# Reading a minibinder interface on a Tubby domain

The surface this binder covers is a short helical stretch of leucine, isoleucine and methionine, bordered by aromatic and positively charged side chains. It belongs to a Tubby C-terminal domain-containing protein from Psychrobacillus, and the binder is a helical minibinder of 80 residues.

Target sequence: MANYTYEQPVNIAENPKTPVYNERGEVVFIFQRYYSNGLKKRLDKIMDYRYFLIYNVYDSNENLICMCKKLSRKGRVYFEVYDYINENKYLVAYDKWKELVPDLLISDGNVQIKLDKEMEDWSKFIYNDSEIAKWKAELNDLFKIQLEVNDNSPVNNVGFYIAISQCVLFIGS

Starting binder: SLFKAFMRDMIAQLEELLADVNARIAALGDEETDERADLEEARAILREILRDARYALRHGDGSFFRDYGYDGLYEFFINN

A model of the two together, with the target as the first chain:
Amino acid sequence: MANYTYEQPVNIAENPKTPVYNERGEVVFIFQRYYSNGLKKRLDKIMDYRYFLIYNVYDSNENLICMCKKLSRKGRVYFEVYDYINENKYLVAYDKWKELVPDLLISDGNVQIKLDKEMEDWSKFIYNDSEIAKWKAELNDLFKIQLEVNDNSPVNNVGFYIAISQCVLFIGS
Amino acid sequence: SLFKAFMRDMIAQLEELLADVNARIAALGDEETDERADLEEARAILREILRDARYALRHGDGSFFRDYGYDGLYEFFINN
Repeated sequence: MANYTYEQPVNIAENPKTPVYNERGEVVFIFQRYYSNGLKKRLDKIMDYRYFLIYNVYDSNENLICMCKKLSRKGRVYFEVYDYINENKYLVAYDKWKELVPDLLISDGNVQIKLDKEMEDWSKFIYNDSEIAKWKAELNDLFKIQLEVNDNSPVNNVGFYIAISQCVLFIGS
Repeated sequence: SLFKAFMRDMIAQLEELLADVNARIAALGDEETDERADLEEARAILREILRDARYALRHGDGSFFRDYGYDGLYEFFINN
């Protein structure tokens, strides 16, 4: 099990590179919201930063390792995730509604991972009925995230969990 | 109304942005094909949003907010 922590940027408009720390306090990943041009960024500001929802995750050398991109323009959300380490693509879609938040299904056609999203507890990534990762926003500081990734996960790119977790924070709440 | 004031302000911002997008596209050289395609995509999206916002303003139709994922604003405007 590997543990990571990071803080959500307070000012989305500044679009900072956000460091992700390991248990030793070392920066091991960086993530940032992506815009292909400044005009899309300005449009997204008008749309409350939910229209062009793309997160890029980099290793500590700033190599791009994962991207999660909202594909839907309106209605129910769905995302595309690209794992650059393994050159694999996943789709993320609603599985079924729970009382307050939807459950999500993540699939490349071969592997299926369920995301049991929670608001005030651990949200869990589940593969073959086993928890493979989980993340939680701290109850008294929603800008701080804890992420745990289990050793037996079928997806060895930690950026996968970071990118998905960032995107789903803006959608479905 | 509060809804219509909000929509007019949003539309004004969208119209200002559309003017800037058109100016940037007009300033591109022929060799800038990738940038042109990217900006034309942004313009097409902006035109769609602007059309929907104008429709919402004309008809007092708050479903615009739900359609674009602004559930809190939708609930606010349907109750006021």

Every structure and outcome here is a computed prediction, untested at the bench. Each mutant changes one binder residue and is compared with the parent sequence, meaning the best design so far.

## 1. Q13V

Q: In what direction, if any, would Q13V move binding to the target?

A: Sharply downward, by prediction. In the binder's first helix, Q13 lies against target I46, but with valine the binder has no reliably modelled placement. A shorter, branched side chain may reach I46 poorly or suit the helix less well.

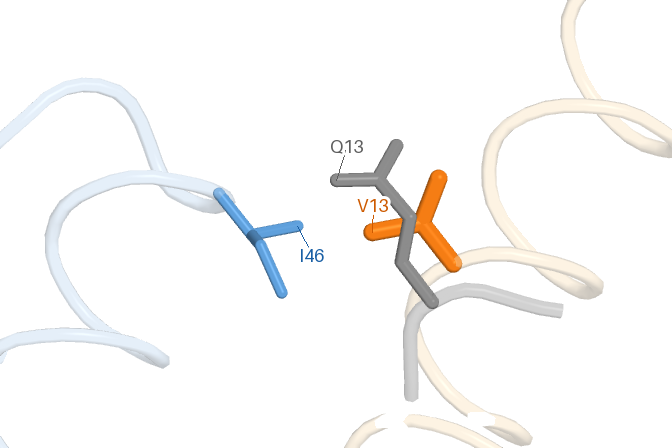
Q13V beside target I46, with the old side chain gray, the new one orange and target residues blue. Only one of the repeated predictions is pictured each time, with dashes for its possible hydrogen bonds; the text goes by what most predictions agree on, which may be fewer bonds.

## 2. D52E

Q: What's the likely effect of D52E?

A: A predicted loss in binding. D52, in the second helix, forms a salt bridge with target K74, and glutamate keeps it. The contacts leave the loss unexplained, though the longer side chain may be costlier to hold still.

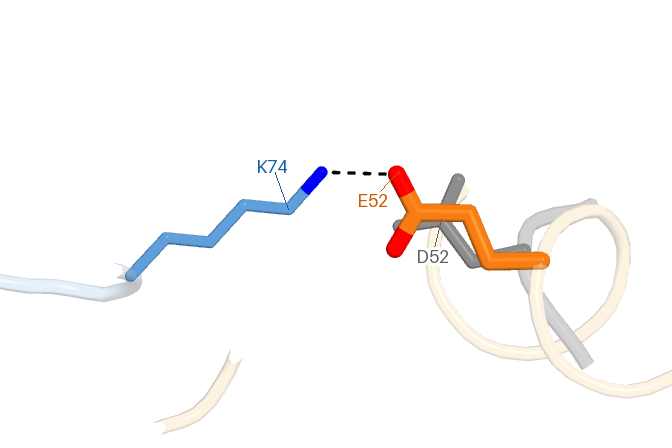
D52E with target K74.

## 3. E41Q

Q: Rate E41Q: helps, hurts, or neutral?

A: Hurts, as computed. E41, in the second helix, makes salt bridges with target K40 and R73, while glutamine offers only a hydrogen bond to K40. This positive patch seems to prefer a charged partner.

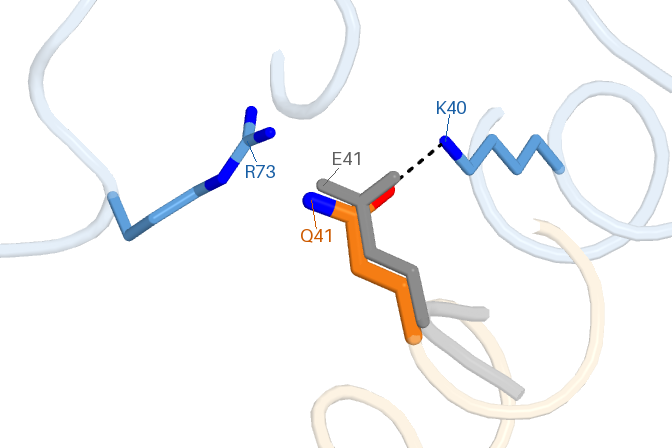
E41Q with target K40 and R73.

## 4. Y68D

Q: Hypothetically, would Y68D make this binder worse at binding the target or better?

A: Worse, the model predicts. Y68, in the third helix, nestles against target M47, Y51 and K74, whereas aspartate only grazes target G75, R76, V77 and Y94. The binder shifts, and its D67 and Y70 lose their hydrogen bonds to the target backbone. The large ring probably helps seat this end of the binder.

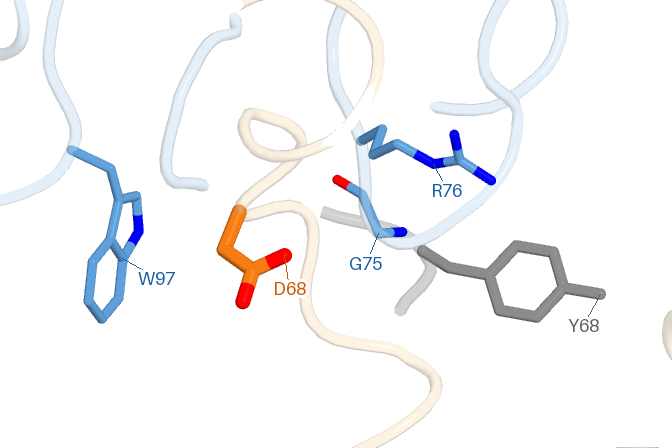
Y68D near target G75, R76 and W97, with the old binder overlaid on the new pose.

## 5. Y68Q

Q: Which way, if any, would Y68Q move binding?

A: Steeply downward in the prediction. With glutamine replacing the ring that rests on target M47, Y51 and K74, no convincing complex emerges. Glutamine is neutral, so aspartate's charge is unlikely to be the whole problem here: both mutations give up a broad hydrophobic surface.

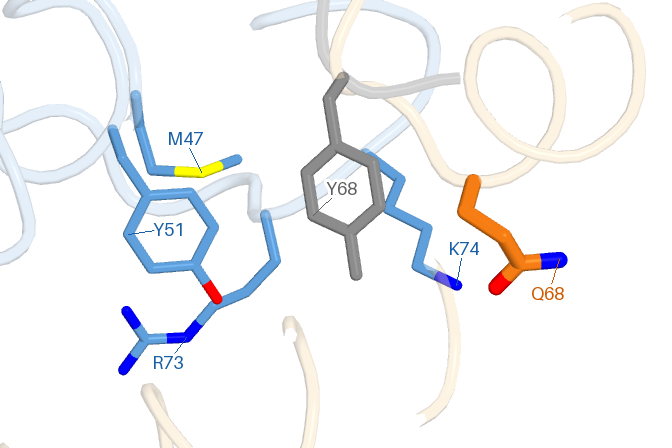
Y68Q overlaid on the parent's pose, with target M47, Y51, R73 and K74.

## 6. R24F

Q: What's the likely effect of R24F?

A: A large predicted gain, and this mutant becomes the parent sequence. R24, in the first helix, touches target L39, yet phenylalanine makes no consistent target contact. Elsewhere, binder D38 gains a backbone hydrogen bond to target N37. These contacts hardly explain so large a gain, though removing a positive charge near a positive target surface may contribute.

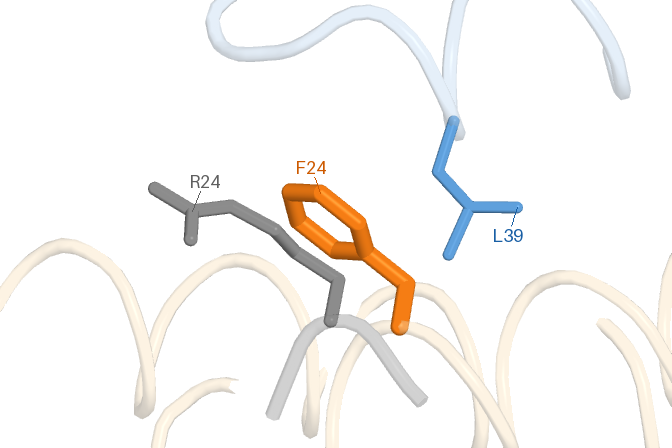
R24F with target L39.

## 7. L17M

Q: Does L17M help, hurt, or do neither?

A: It hurts predicted binding badly. In the parent's first helix, L17 sits against target R42, L43 and I46. Methionine keeps R42 and L43 but trades I46 for target L39, suggesting that branched leucine fits here better than a flexible, unbranched chain.

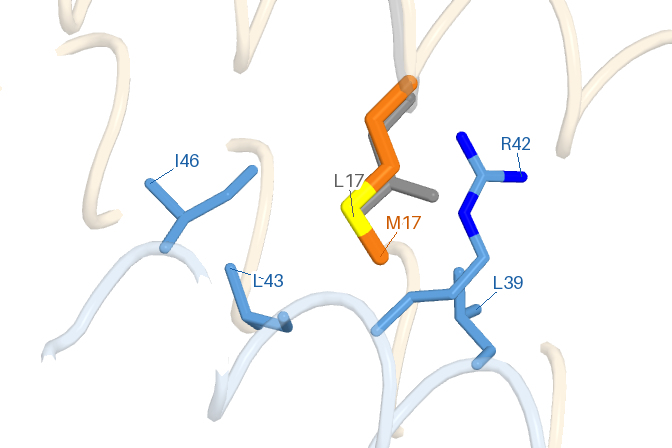
L17M with target L39, R42, L43 and I46.

## 8. I49T

Q: Would I49T make the binder worse or better?

A: Neither, as modelled, so I49 stays. This second-helix isoleucine contacts target L43, M47 and Y51. Threonine lets go of L43 but adds a hydrogen bond to Y51, while binder I45 picks up target L43. Such rearrangements may offset the smaller side chain.

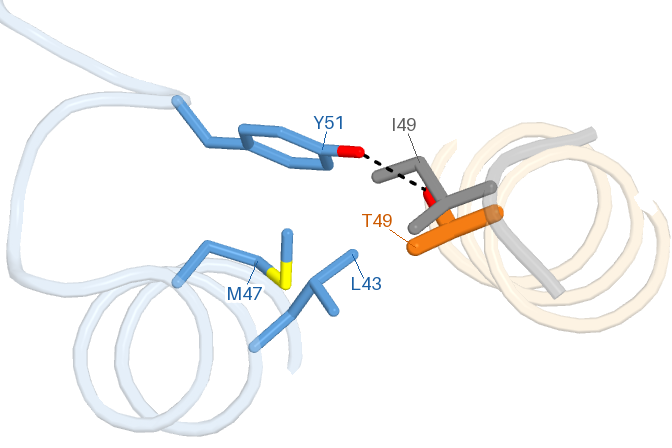
I49T with target L43, M47 and Y51.

## 9. Y68M

Q: In what direction, if any, would Y68M move binding?

A: Downward, by prediction. Methionine preserves tyrosine's packing against target M47 and Y51 but loses target K74. Together with the aspartate and glutamine mutants, this suggests that the ring's shape matters as well as its hydrophobicity.

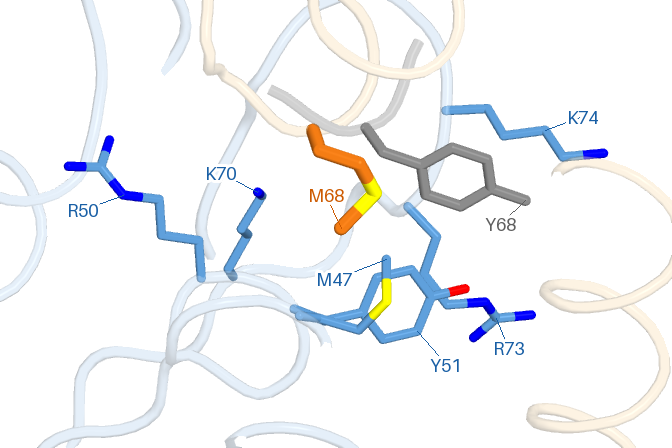
Y68M with target residues including M47, Y51 and K74.

## 10. D38N

Q: What effect should we expect from D38N?

A: A large computed loss. D38, in the second helix, hydrogen-bonds to target S36 and N37 and forms a salt bridge with target K40. Asparagine holds none of these steadily, and binder L39 and A42 also lose contacts. Since the side chain's size hardly changes, the charge probably anchors this network.

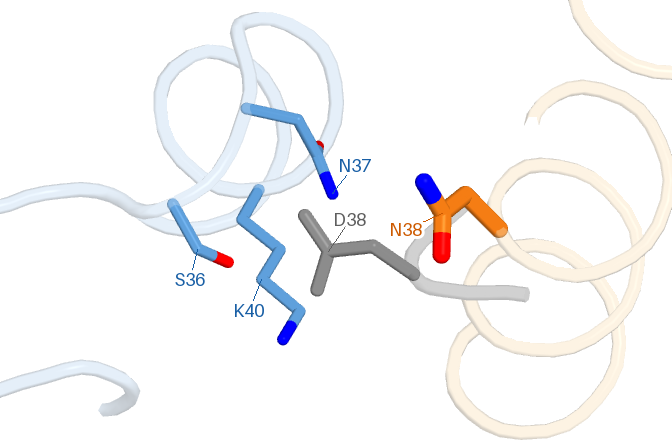
D38N with target S36, N37 and K40.

## 11. L14K

Q: Rate L14K: helps, hurts, or neutral?

A: Hurts severely, in the model. L14, in the first helix, presses against target I46, and with lysine the binder's position becomes uncertain. A charge is presumably hard to accommodate at this hydrophobic contact, and it might also disturb the binder's own fold.

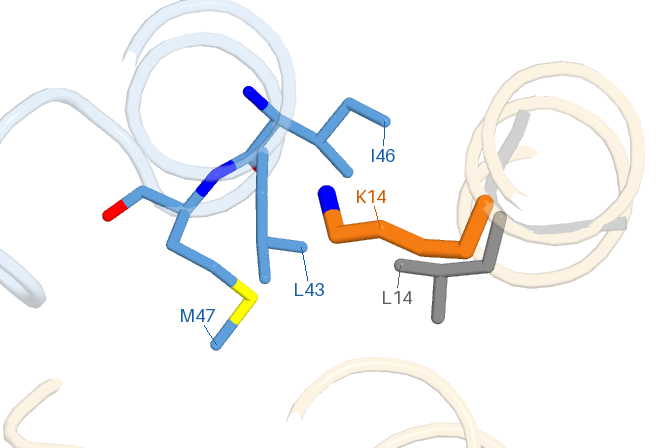
L14K overlaid on the parent's pose, with target L43, I46 and M47.

## 12. N80H

Q: Hypothetically, would N80H make binding worse or better?

A: Neither better nor worse, by prediction, and N80 stays. Neither asparagine nor histidine keeps contact with the target from the binder's C-terminal tip, which likely explains the indifference.

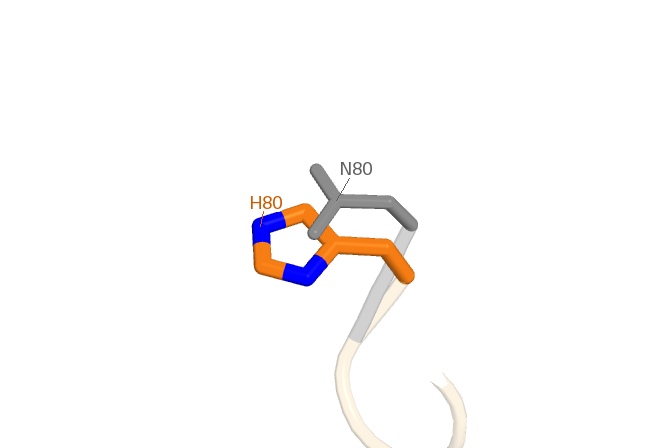
N80H, with no target residue close enough to draw.

## 13. D67Q

Q: Which way, if any, would D67Q move binding?

A: Predicted binding stays about where it is, and the parent keeps D67. This third-helix residue hydrogen-bonds to target G75, backbone to backbone, so its side chain may matter little. Glutamine retains the bond and also leans on target K74, with no clear benefit.

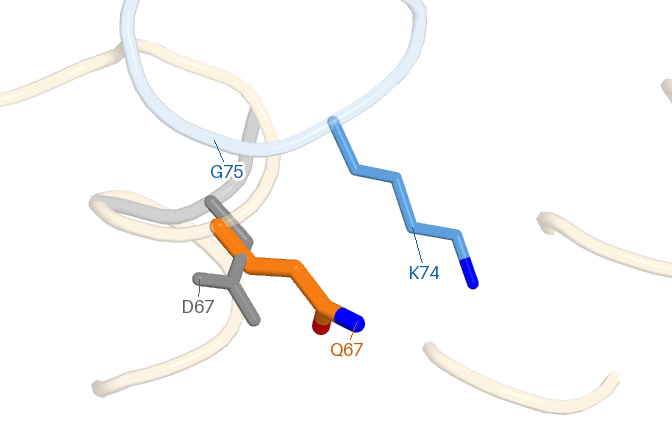
D67Q with target K74 and G75.

## 14. Y70L

Q: What's the likely effect of Y70L?

A: A predicted gain, so Y70L joins R24F in the parent sequence. Y70, in a binder loop, lies against target M47 and D48 and hydrogen-bonds to the M47 backbone. Leucine gives up that bond and settles against target M47 and R50, while binder F24 now reaches target L39. The more compact side chain may let the whole binder sit better.

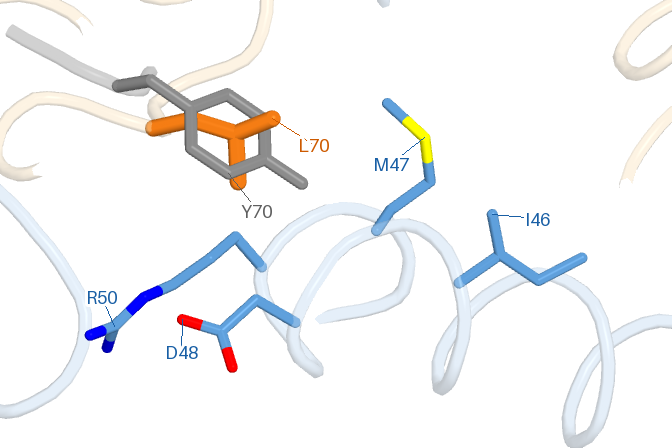
Y70L with target I46, M47, D48 and R50.

## 15. E48Y

Q: Rate E48Y: helps, hurts, or neutral?

A: Roughly neutral, as computed, so E48 stays. At this second-helix position, glutamate and tyrosine both merely brush target K74, which suggests a tolerant edge of the interface. New contacts between binder D71 and target G172 bring no evident advantage.

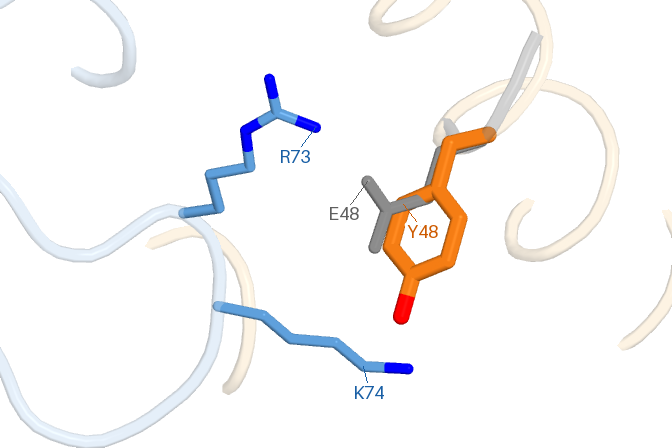
E48Y with target R73 and K74.

## What this target wants

The best design in the series carries R24F and Y70L, and its predicted binding is far better than the start's.

Final binder: SLFKAFMRDMIAQLEELLADVNAFIAALGDEETDERADLEEARAILREILRDARYALRHGDGSFFRDYGLDGLYEFFINN

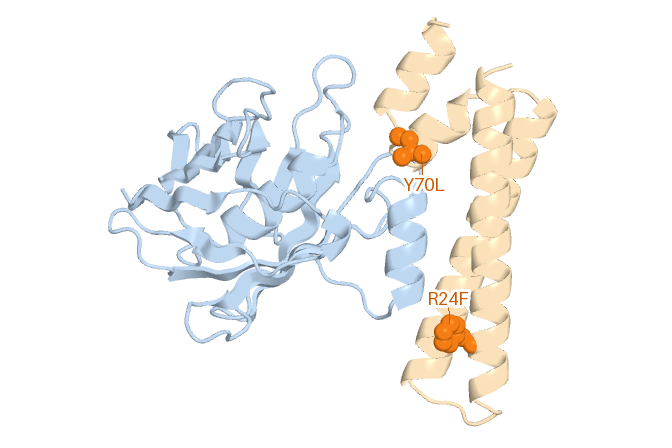
The final complex, with the target pale blue, the binder pale orange and the side chains changed by R24F and Y70L as orange spheres.

The predictions favor a hydrophobic face over target L39, L43, I46, M47 and Y51. On the binder, that means leucine at 14 and 17, a tyrosine ring at 68, leucine over tyrosine at 70, and phenylalanine over arginine at 24. Glutamine suits position 13 far better than valine.

Around that face, they favor acidic binder residues opposite the target's lysines: D38 and E41 for target K40, and D52, in preference to the longer glutamate, for target K74. Binder positions 48, 49, 67 and 80 each tolerate the one alternative tried.

The changes to avoid, according to the models, are neutralizing the binder's D38 or E41, putting lysine at 14, shrinking Y68 to a polar residue, and treating methionine as a stand-in for L17 or Y68.